Our starting design was a helical minibinder of 63 residues, lying across the strands of a YybH family protein from Fibrella. Every structure and every effect on binding that follows was predicted by computation, and none was measured.

Here is the target: MKLRLLLFVCLSMSGISLAQPSADQQIRAIRQQFNEAIARHDTTHLASFFTDDYTLLSARNTEAKGKEGGKRALANAFRTQKNVVYVRTPTQIDVFASWHMASETGRWTGTWQETDGTVMLTGTYLAKWHQINGQWALRAEVFTPLTCSGSSYCEKGPGVK

And here is the starting binder: SEEEYEEYKAQLPDLLEQLKKTTDPDEADELFIQIVKLIPNFDAEEKEEIVQKYNEILKAKKK

The predicted pose of the binder on its target:
Amino acid sequence: MKLRLLLFVCLSMSGISLAQPSADQQIRAIRQQFNEAIARHDTTHLASFFTDDYTLLSARNTEAKGKEGGKRALANAFRTQKNVVYVRTPTQIDVFASWHMASETGRWTGTWQETDGTVMLTGTYLAKWHQINGQWALRAEVFTPLTCSGSSYCEKGPGVK
Amino acid sequence: SEEEYEEYKAQLPDLLEQLKKTTDPDEADELFIQIVKLIPNFDAEEKEEIVQKYNEILKAKKK
Repeated sequence: MKLRLLLFVCLSMSGISLAQPSADQQIRAIRQQFNEAIARHDTTHLASFFTDDYTLLSARNTEAKGKEGGKRALANAFRTQKNVVYVRTPTQIDVFASWHMASETGRWTGTWQETDGTVMLTGTYLAKWHQINGQWALRAEVFTPLTCSGSSYCEKGPGVK
Repeated sequence: SEEEYEEYKAQLPDLLEQLKKTTDPDEADELFIQIVKLIPNFDAEEKEEIVQKYNEILKAKKK
């Protein structure tokens, strides 16, 4: 009786499909892991999210090319911007499944310490994602700064205001 | 520079039109990168408009 019940339950579960997370859900999960790695300043883990041909256009209009260029740009930010944390919050993800591509747009914040105050830099971003061997990776990220406060840093250069 | 801004402003409509027409994912990616490289020459409002146009083109292609 009990053994037959267990076999019947196992067989009846054979018709249950395991739902695979959508591309939207996968990208959001990876973005969350990315934000956590940023908070840890873990450049090796961060670089693992990039494609080999990754392209970064920073809020200060600097360009970094490739996975190693992206890793180096983050390492430089962590070294020169004291206690910097960037948070990227997606607001929209558009998946182009037949091309194995997606677009992510959202808002971002950057906070760090300068000698005369704590910078709060905010803006919008565009990220392009490629699915390579079943894994979503960042192909490019483009940052547009909108607001800056807290330090004389905010009086500098292009991309501020 | 002002000269660079005028050059890039003139290039952008043609790049976006090529992006609308292409059916090749690799060409679309190359066009995206060319558009991204122009973005530093624009102010924040213009950058947001370019991003919006890019996303509108992508959405239209999904149909």

Helices 2 and 3 of the binder formed the interface. From helix 2, F32, V36 and I39 covered a largely nonpolar patch made of the target's L57, L126, A140 and V142, while D29 paired with the target's K128 and R139. Helix 3 ran from the target's N61 and T144 across to its F96 and W99. Each step was compared with the best design so far, which I'll call the reference.

We began with A44G/E48R, and with these in place the binder was predicted to bind worse. The binder's E48 had hydrogen-bonded to the target's T124 and rested against L146, whereas arginine only grazed them. A44 had been marginal, but glycine tends to destabilize a helix, so either mutation could have been responsible.

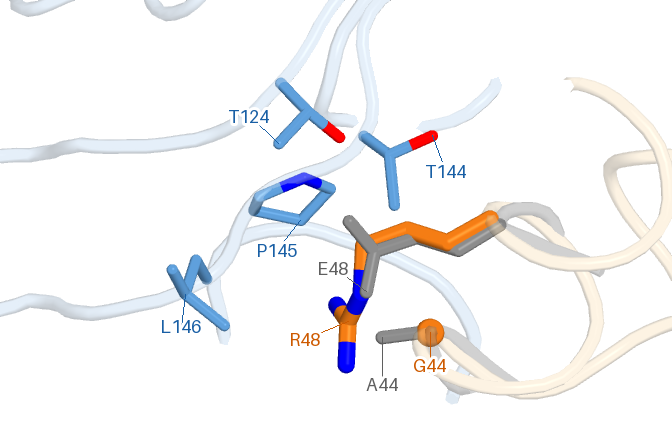
A44G/E48R near the target's T124, T144, P145 and L146, with old side chains in gray, new ones in orange and target residues in blue. Dashes in these pictures mark polar contacts in a single prediction; the text counts only contacts that most of the models share.

Next, N55V/K62T made no difference to the modelled binding. The binder lost the hydrogen bond from N55 to the target's S103, and the one from K62 to the backbone of the target's V95, although threonine still lay against the target's F96. Apparently neither bond was essential. The starting design remained the reference.

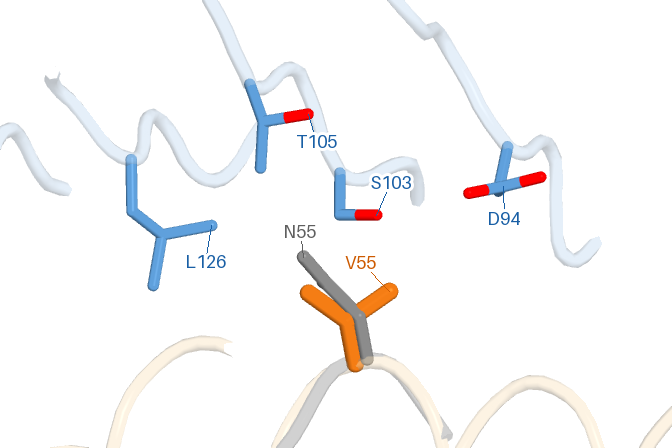
N55V beside the target's D94, S103, T105 and L126.

The T23N/K47H variant's predicted affinity fell below the reference. Binder position 23, in a loop, only brushed the target's W99 with either side chain. K47 had reached the target's N61, but histidine hydrogen-bonded to T144 instead, and the binder's E48 lost its bond to the target's T124. That rearrangement seemed the likelier cause, though the mutations were not separated.

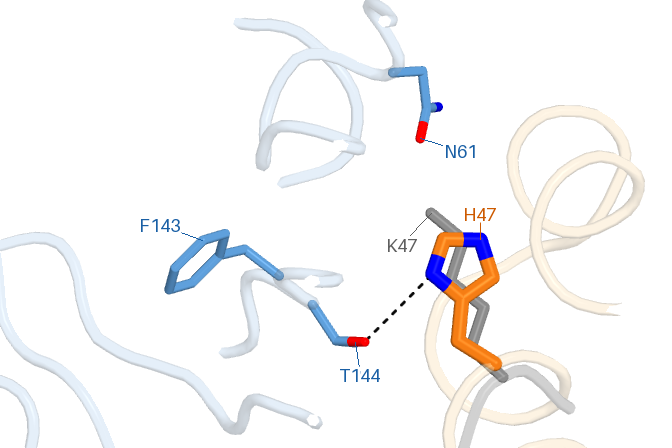
K47H with the target's N61, F143 and T144.

With D24E/L58V in place, the binder was expected to bind about as well as before. Aspartate and glutamate both skimmed the target's W99, and shortening L58 traded a glancing contact with the target's F96 for one with D94. There had been little to lose at either position, and little was gained.

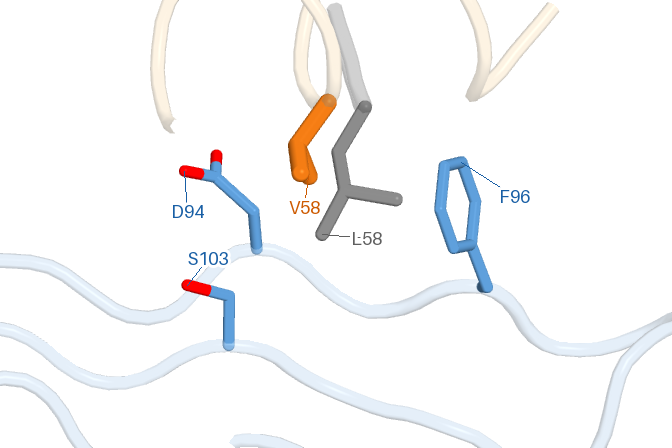
L58V near the target's D94, F96 and S103.

K47Y, on its own, made the computed binding far worse. Lysine had hydrogen-bonded to the target's N61 and lain along T144; with tyrosine, the binder could not be placed reliably, so there were no new contacts to read. Taken with the histidine result, this suggested that a rigid ring fits poorly here.

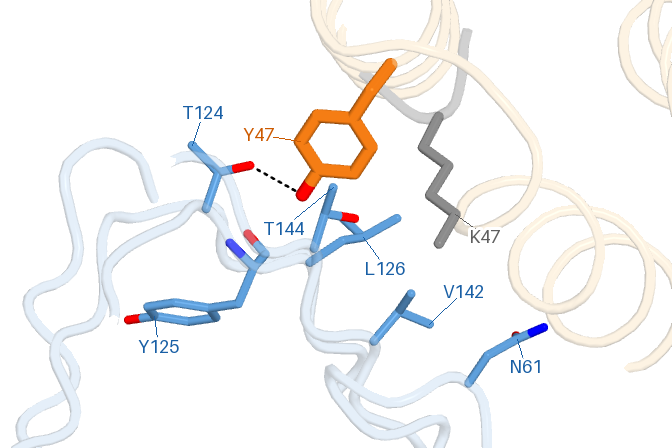
K47Y among the target's N61, T124, L126, V142 and T144.

The modelled affinity of I33M/K47A stayed level with the reference. Methionine kept isoleucine's contact with the target's R139 and added T55, while alanine gave up the bond to the target's N61 and scarcely reached T144. Methionine may have offset a loss, or that bond may have mattered little. Either way, the trouble with rings at binder position 47 looked like more than a missing lysine.

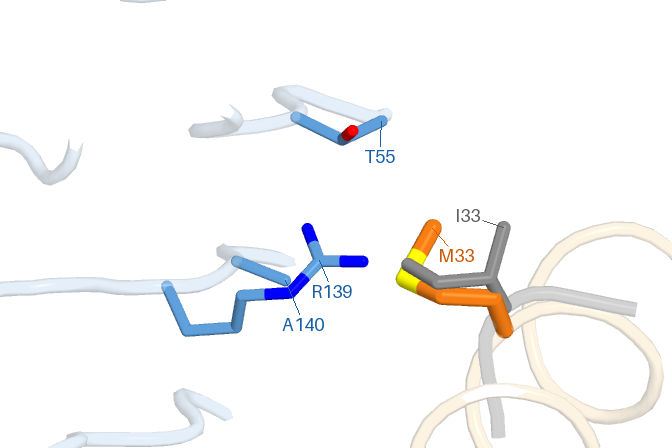
I33M beside the target's T55, R139 and A140.

Then came E48Q/Y54K, and with this pair the binder was predicted to bind far worse. Glutamine held no lasting contact where glutamate had bonded to the target's T124. Y54 had covered the target's L126, but lysine hydrogen-bonded to S103 instead. Replacing an aromatic ring with a charge at the edge of a nonpolar patch could well be costly, though the loss at binder position 48 may have contributed too.

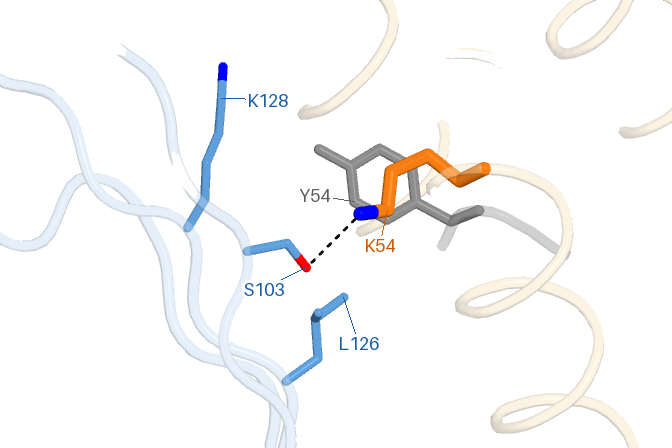
Y54K with the target's S103, L126 and K128.

D29E made the expected binding far worse. Glutamate kept the salt bridges to the target's K128 and R139 and the hydrogen bond to H130, and it even escaped the nearby negative charge of the target's D53. Those contacts did not explain the result. Some contacts along binder helix 3 shifted, so perhaps the extra methylene changed how the whole binder sat.

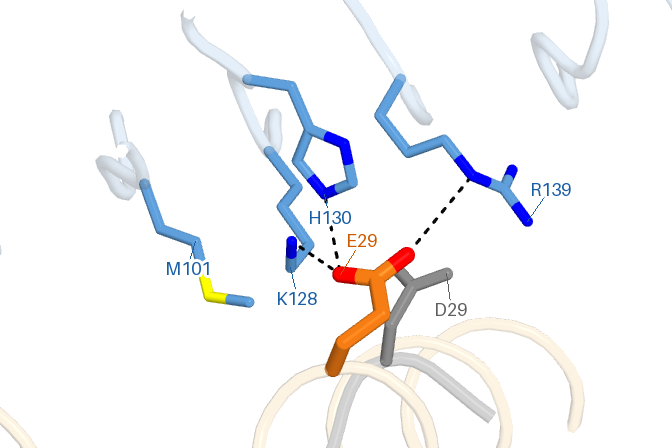
D29E among the target's M101, K128, H130 and R139.

The D29S/A44L variant's computed affinity sank far below the reference. Serine still hydrogen-bonded to the target's H130, but both salt bridges were gone. Leucine settled against the target's L146, while the binder's K47 and E48 lost their hydrogen bonds. Removing the charge at binder position 29 was a plausible cause, although a bulkier residue at 44 may also have disturbed its neighbours.

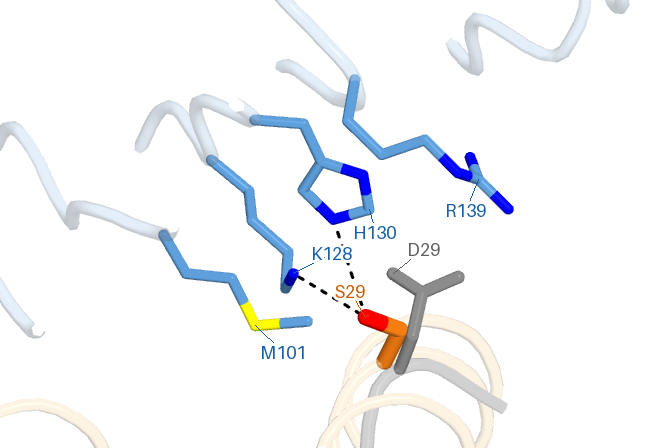
D29S facing the target's M101, K128, H130 and R139.

With E49I/K61M in place, the binder was predicted to bind far worse. Binder position 49 had no persistent contact before or after. K61 had leaned on the target's F96 and W99, and methionine kept only W99, while contacts along binder helix 2 were reshuffled. These changes hardly accounted for so large a drop. Swapping two surface charges for nonpolar groups might have affected the binder itself.

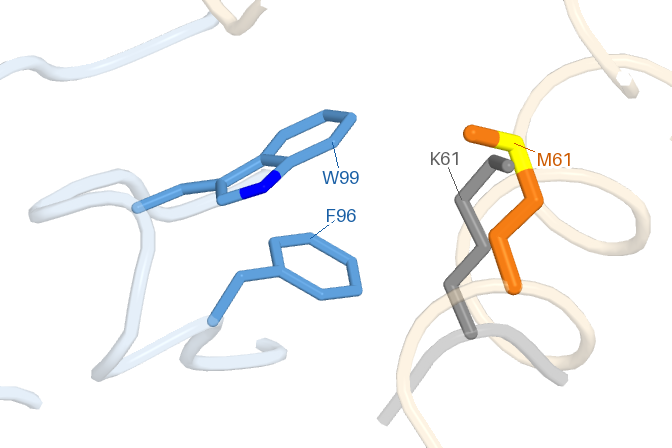
K61M next to the target's F96 and W99.

K37E/E48W made the modelled binding worse. K37 had formed a salt bridge with the target's E63 while sitting near its positive K65, and glutamate simply switched partners to K65. Tryptophan lay against the target's T105 and T124 but lacked E48's hydrogen bond, a loss shared by all the replacements at that position, though none was tested alone. The starting design was still the reference.

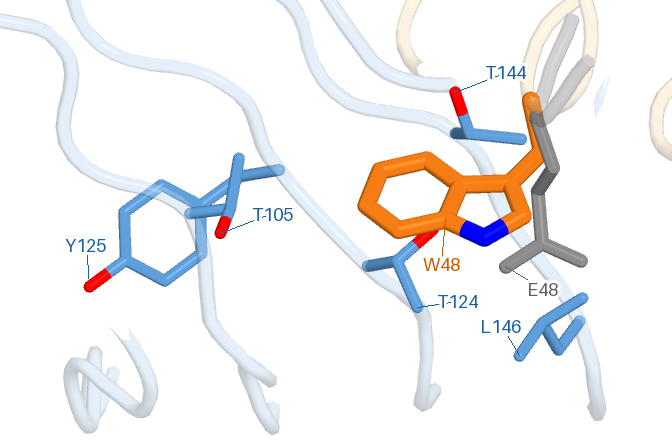
E48W among the target's T105, T124, T144 and L146.

The A28L/K47R variant's predicted affinity rose above the reference. Alanine had touched the target's W99, and leucine reached both W99 and M101, a natural match of nonpolar side chains. Arginine, long and flexible like lysine, preserved the bond to the target's N61 and the contact with T144, and the binder's E48 nestled against the target's T124. We could not divide the credit, and both mutations went forward in the new reference.

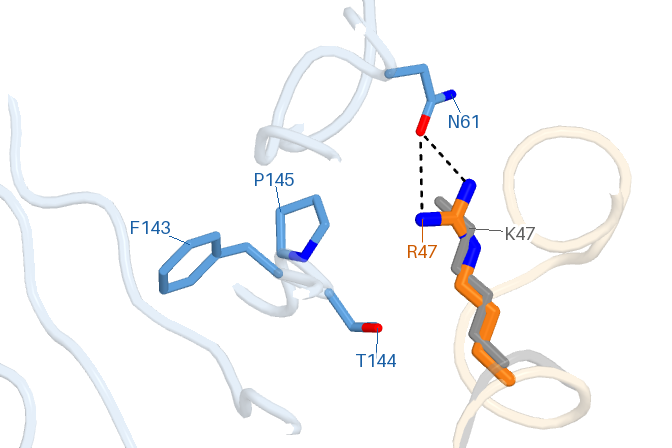
K47R with the target's N61, F143, T144 and P145.

With P25W/P40N added, the binder was expected to bind far worse. Tryptophan extended proline's contact with the target's W99 to M101 and H130. Asparagine stayed against the target's L57 and N61 and hydrogen-bonded to the N61 backbone, although the binder's I39 slipped off L57. So a richer interface on paper did not help. The prolines may have been shaping helix 2, or the tryptophan may have been too bulky.

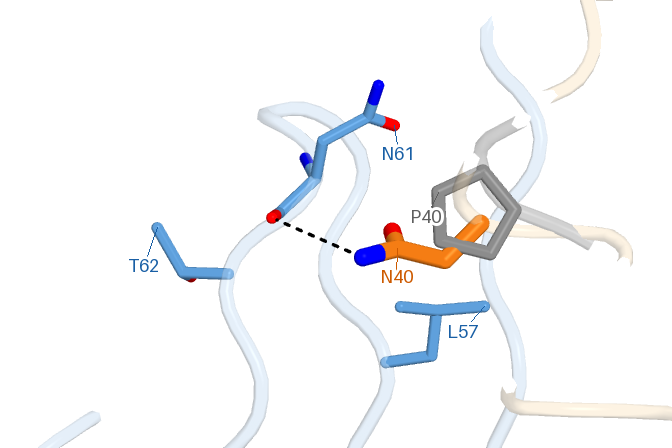
P40N beside the target's L57, N61 and T62.

D29P/K61H made the computed binding far worse. In the reference, D29 paired with the target's K128 and R139, and K61 rested on the target's W99; the variant gave no trustworthy arrangement to inspect. Proline removes both the charge and a backbone amide hydrogen, which made it a natural suspect, but histidine could not be cleared.

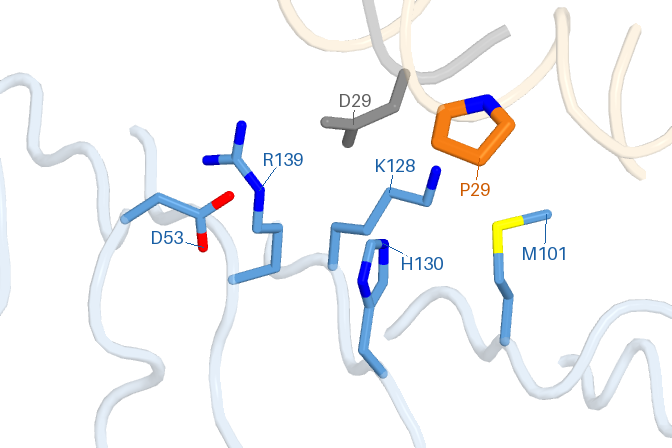
D29P near the target's D53, K128, H130 and R139.

The Y5R variant's modelled affinity climbed above the reference. This position lay on binder helix 1, and neither tyrosine nor arginine made lasting contact with the target, so the contacts offered no explanation. Arginine suits helices and might have paired with the binder's nearby glutamates, but that is conjecture. Y5R joined A28L/K47R in the reference.

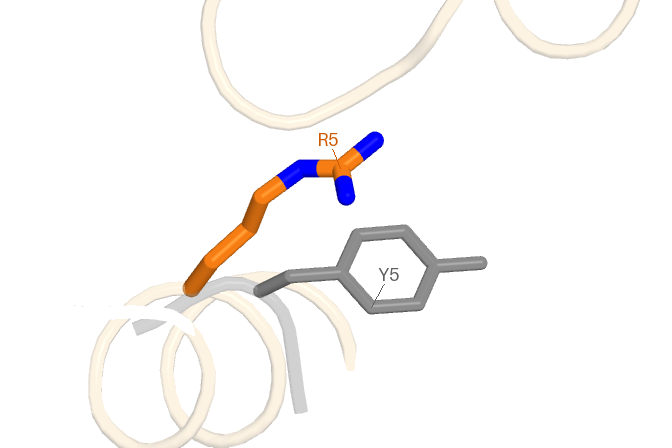
Y5R on the binder, with no target residue near enough to be drawn.

With D29Y/N55P in place, the binder was predicted to bind far worse. Tyrosine lay against the target's K128, R139 and A140 and hydrogen-bonded to the R139 backbone, but could not replace the salt bridges. Proline lost the bond to the target's S103. Since the earlier valine variant had tolerated that loss, the likelier problems were the missing aspartate and a proline in the middle of helix 3.

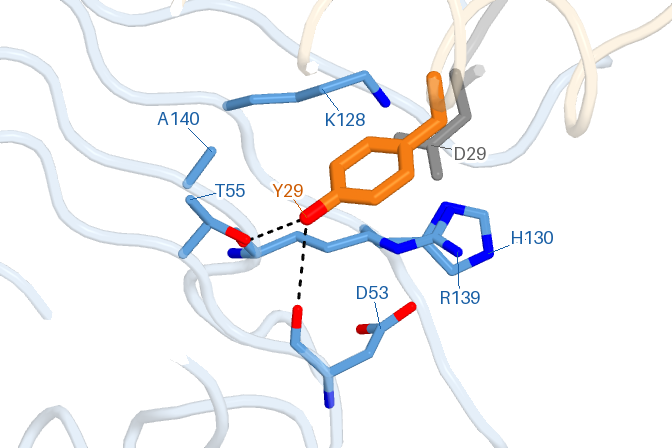
D29Y among the target's D53, K128, H130, R139 and A140.

The best design overall therefore carried Y5R/A28L/K47R. It was predicted to bind better than the start, and its interface was modelled with confidence.

Here is its sequence: SEEEREEYKAQLPDLLEQLKKTTDPDELDELFIQIVKLIPNFDAEEREEIVQKYNEILKAKKK

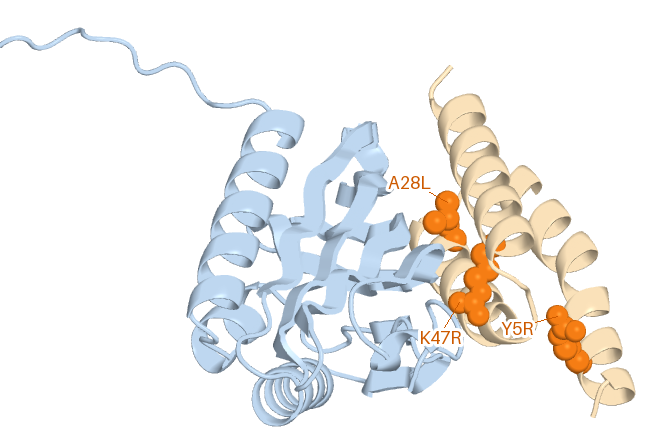
The final complex, with the target in pale blue, the binder in pale orange and the side chains of Y5R/A28L/K47R as orange spheres.

So what does this target want from a binder? The predictions favored aspartate at binder position 29, facing the target's K128 and R139. Every variant that replaced it fared far worse, even the single change to glutamate, so length appeared to matter as well as charge. Beside it, the binder's F32, V36, I39, V51 and Y54 gave nonpolar cover to the target's L57, L126, A140 and V142, although of these only Y54 was ever varied.

At one end of the interface, the predictions favored leucine at binder position 28, against the target's W99 and M101, together with arginine at 47 at the other end, by the target's N61 and T144. They also favored keeping E48 for the target's T124 and, away from the interface, arginine at binder position 5. Binder positions 24, 33, 55, 58 and 62 tolerated the modest substitutions tried in pairs.

They argued against rings at binder position 47 and, less certainly because the mutations came paired, against a charge at 54, replacing K61, putting new prolines into the helices, or exchanging the existing ones at 25 and 40. Throughout, extra contacts alone were no guarantee of better predicted binding.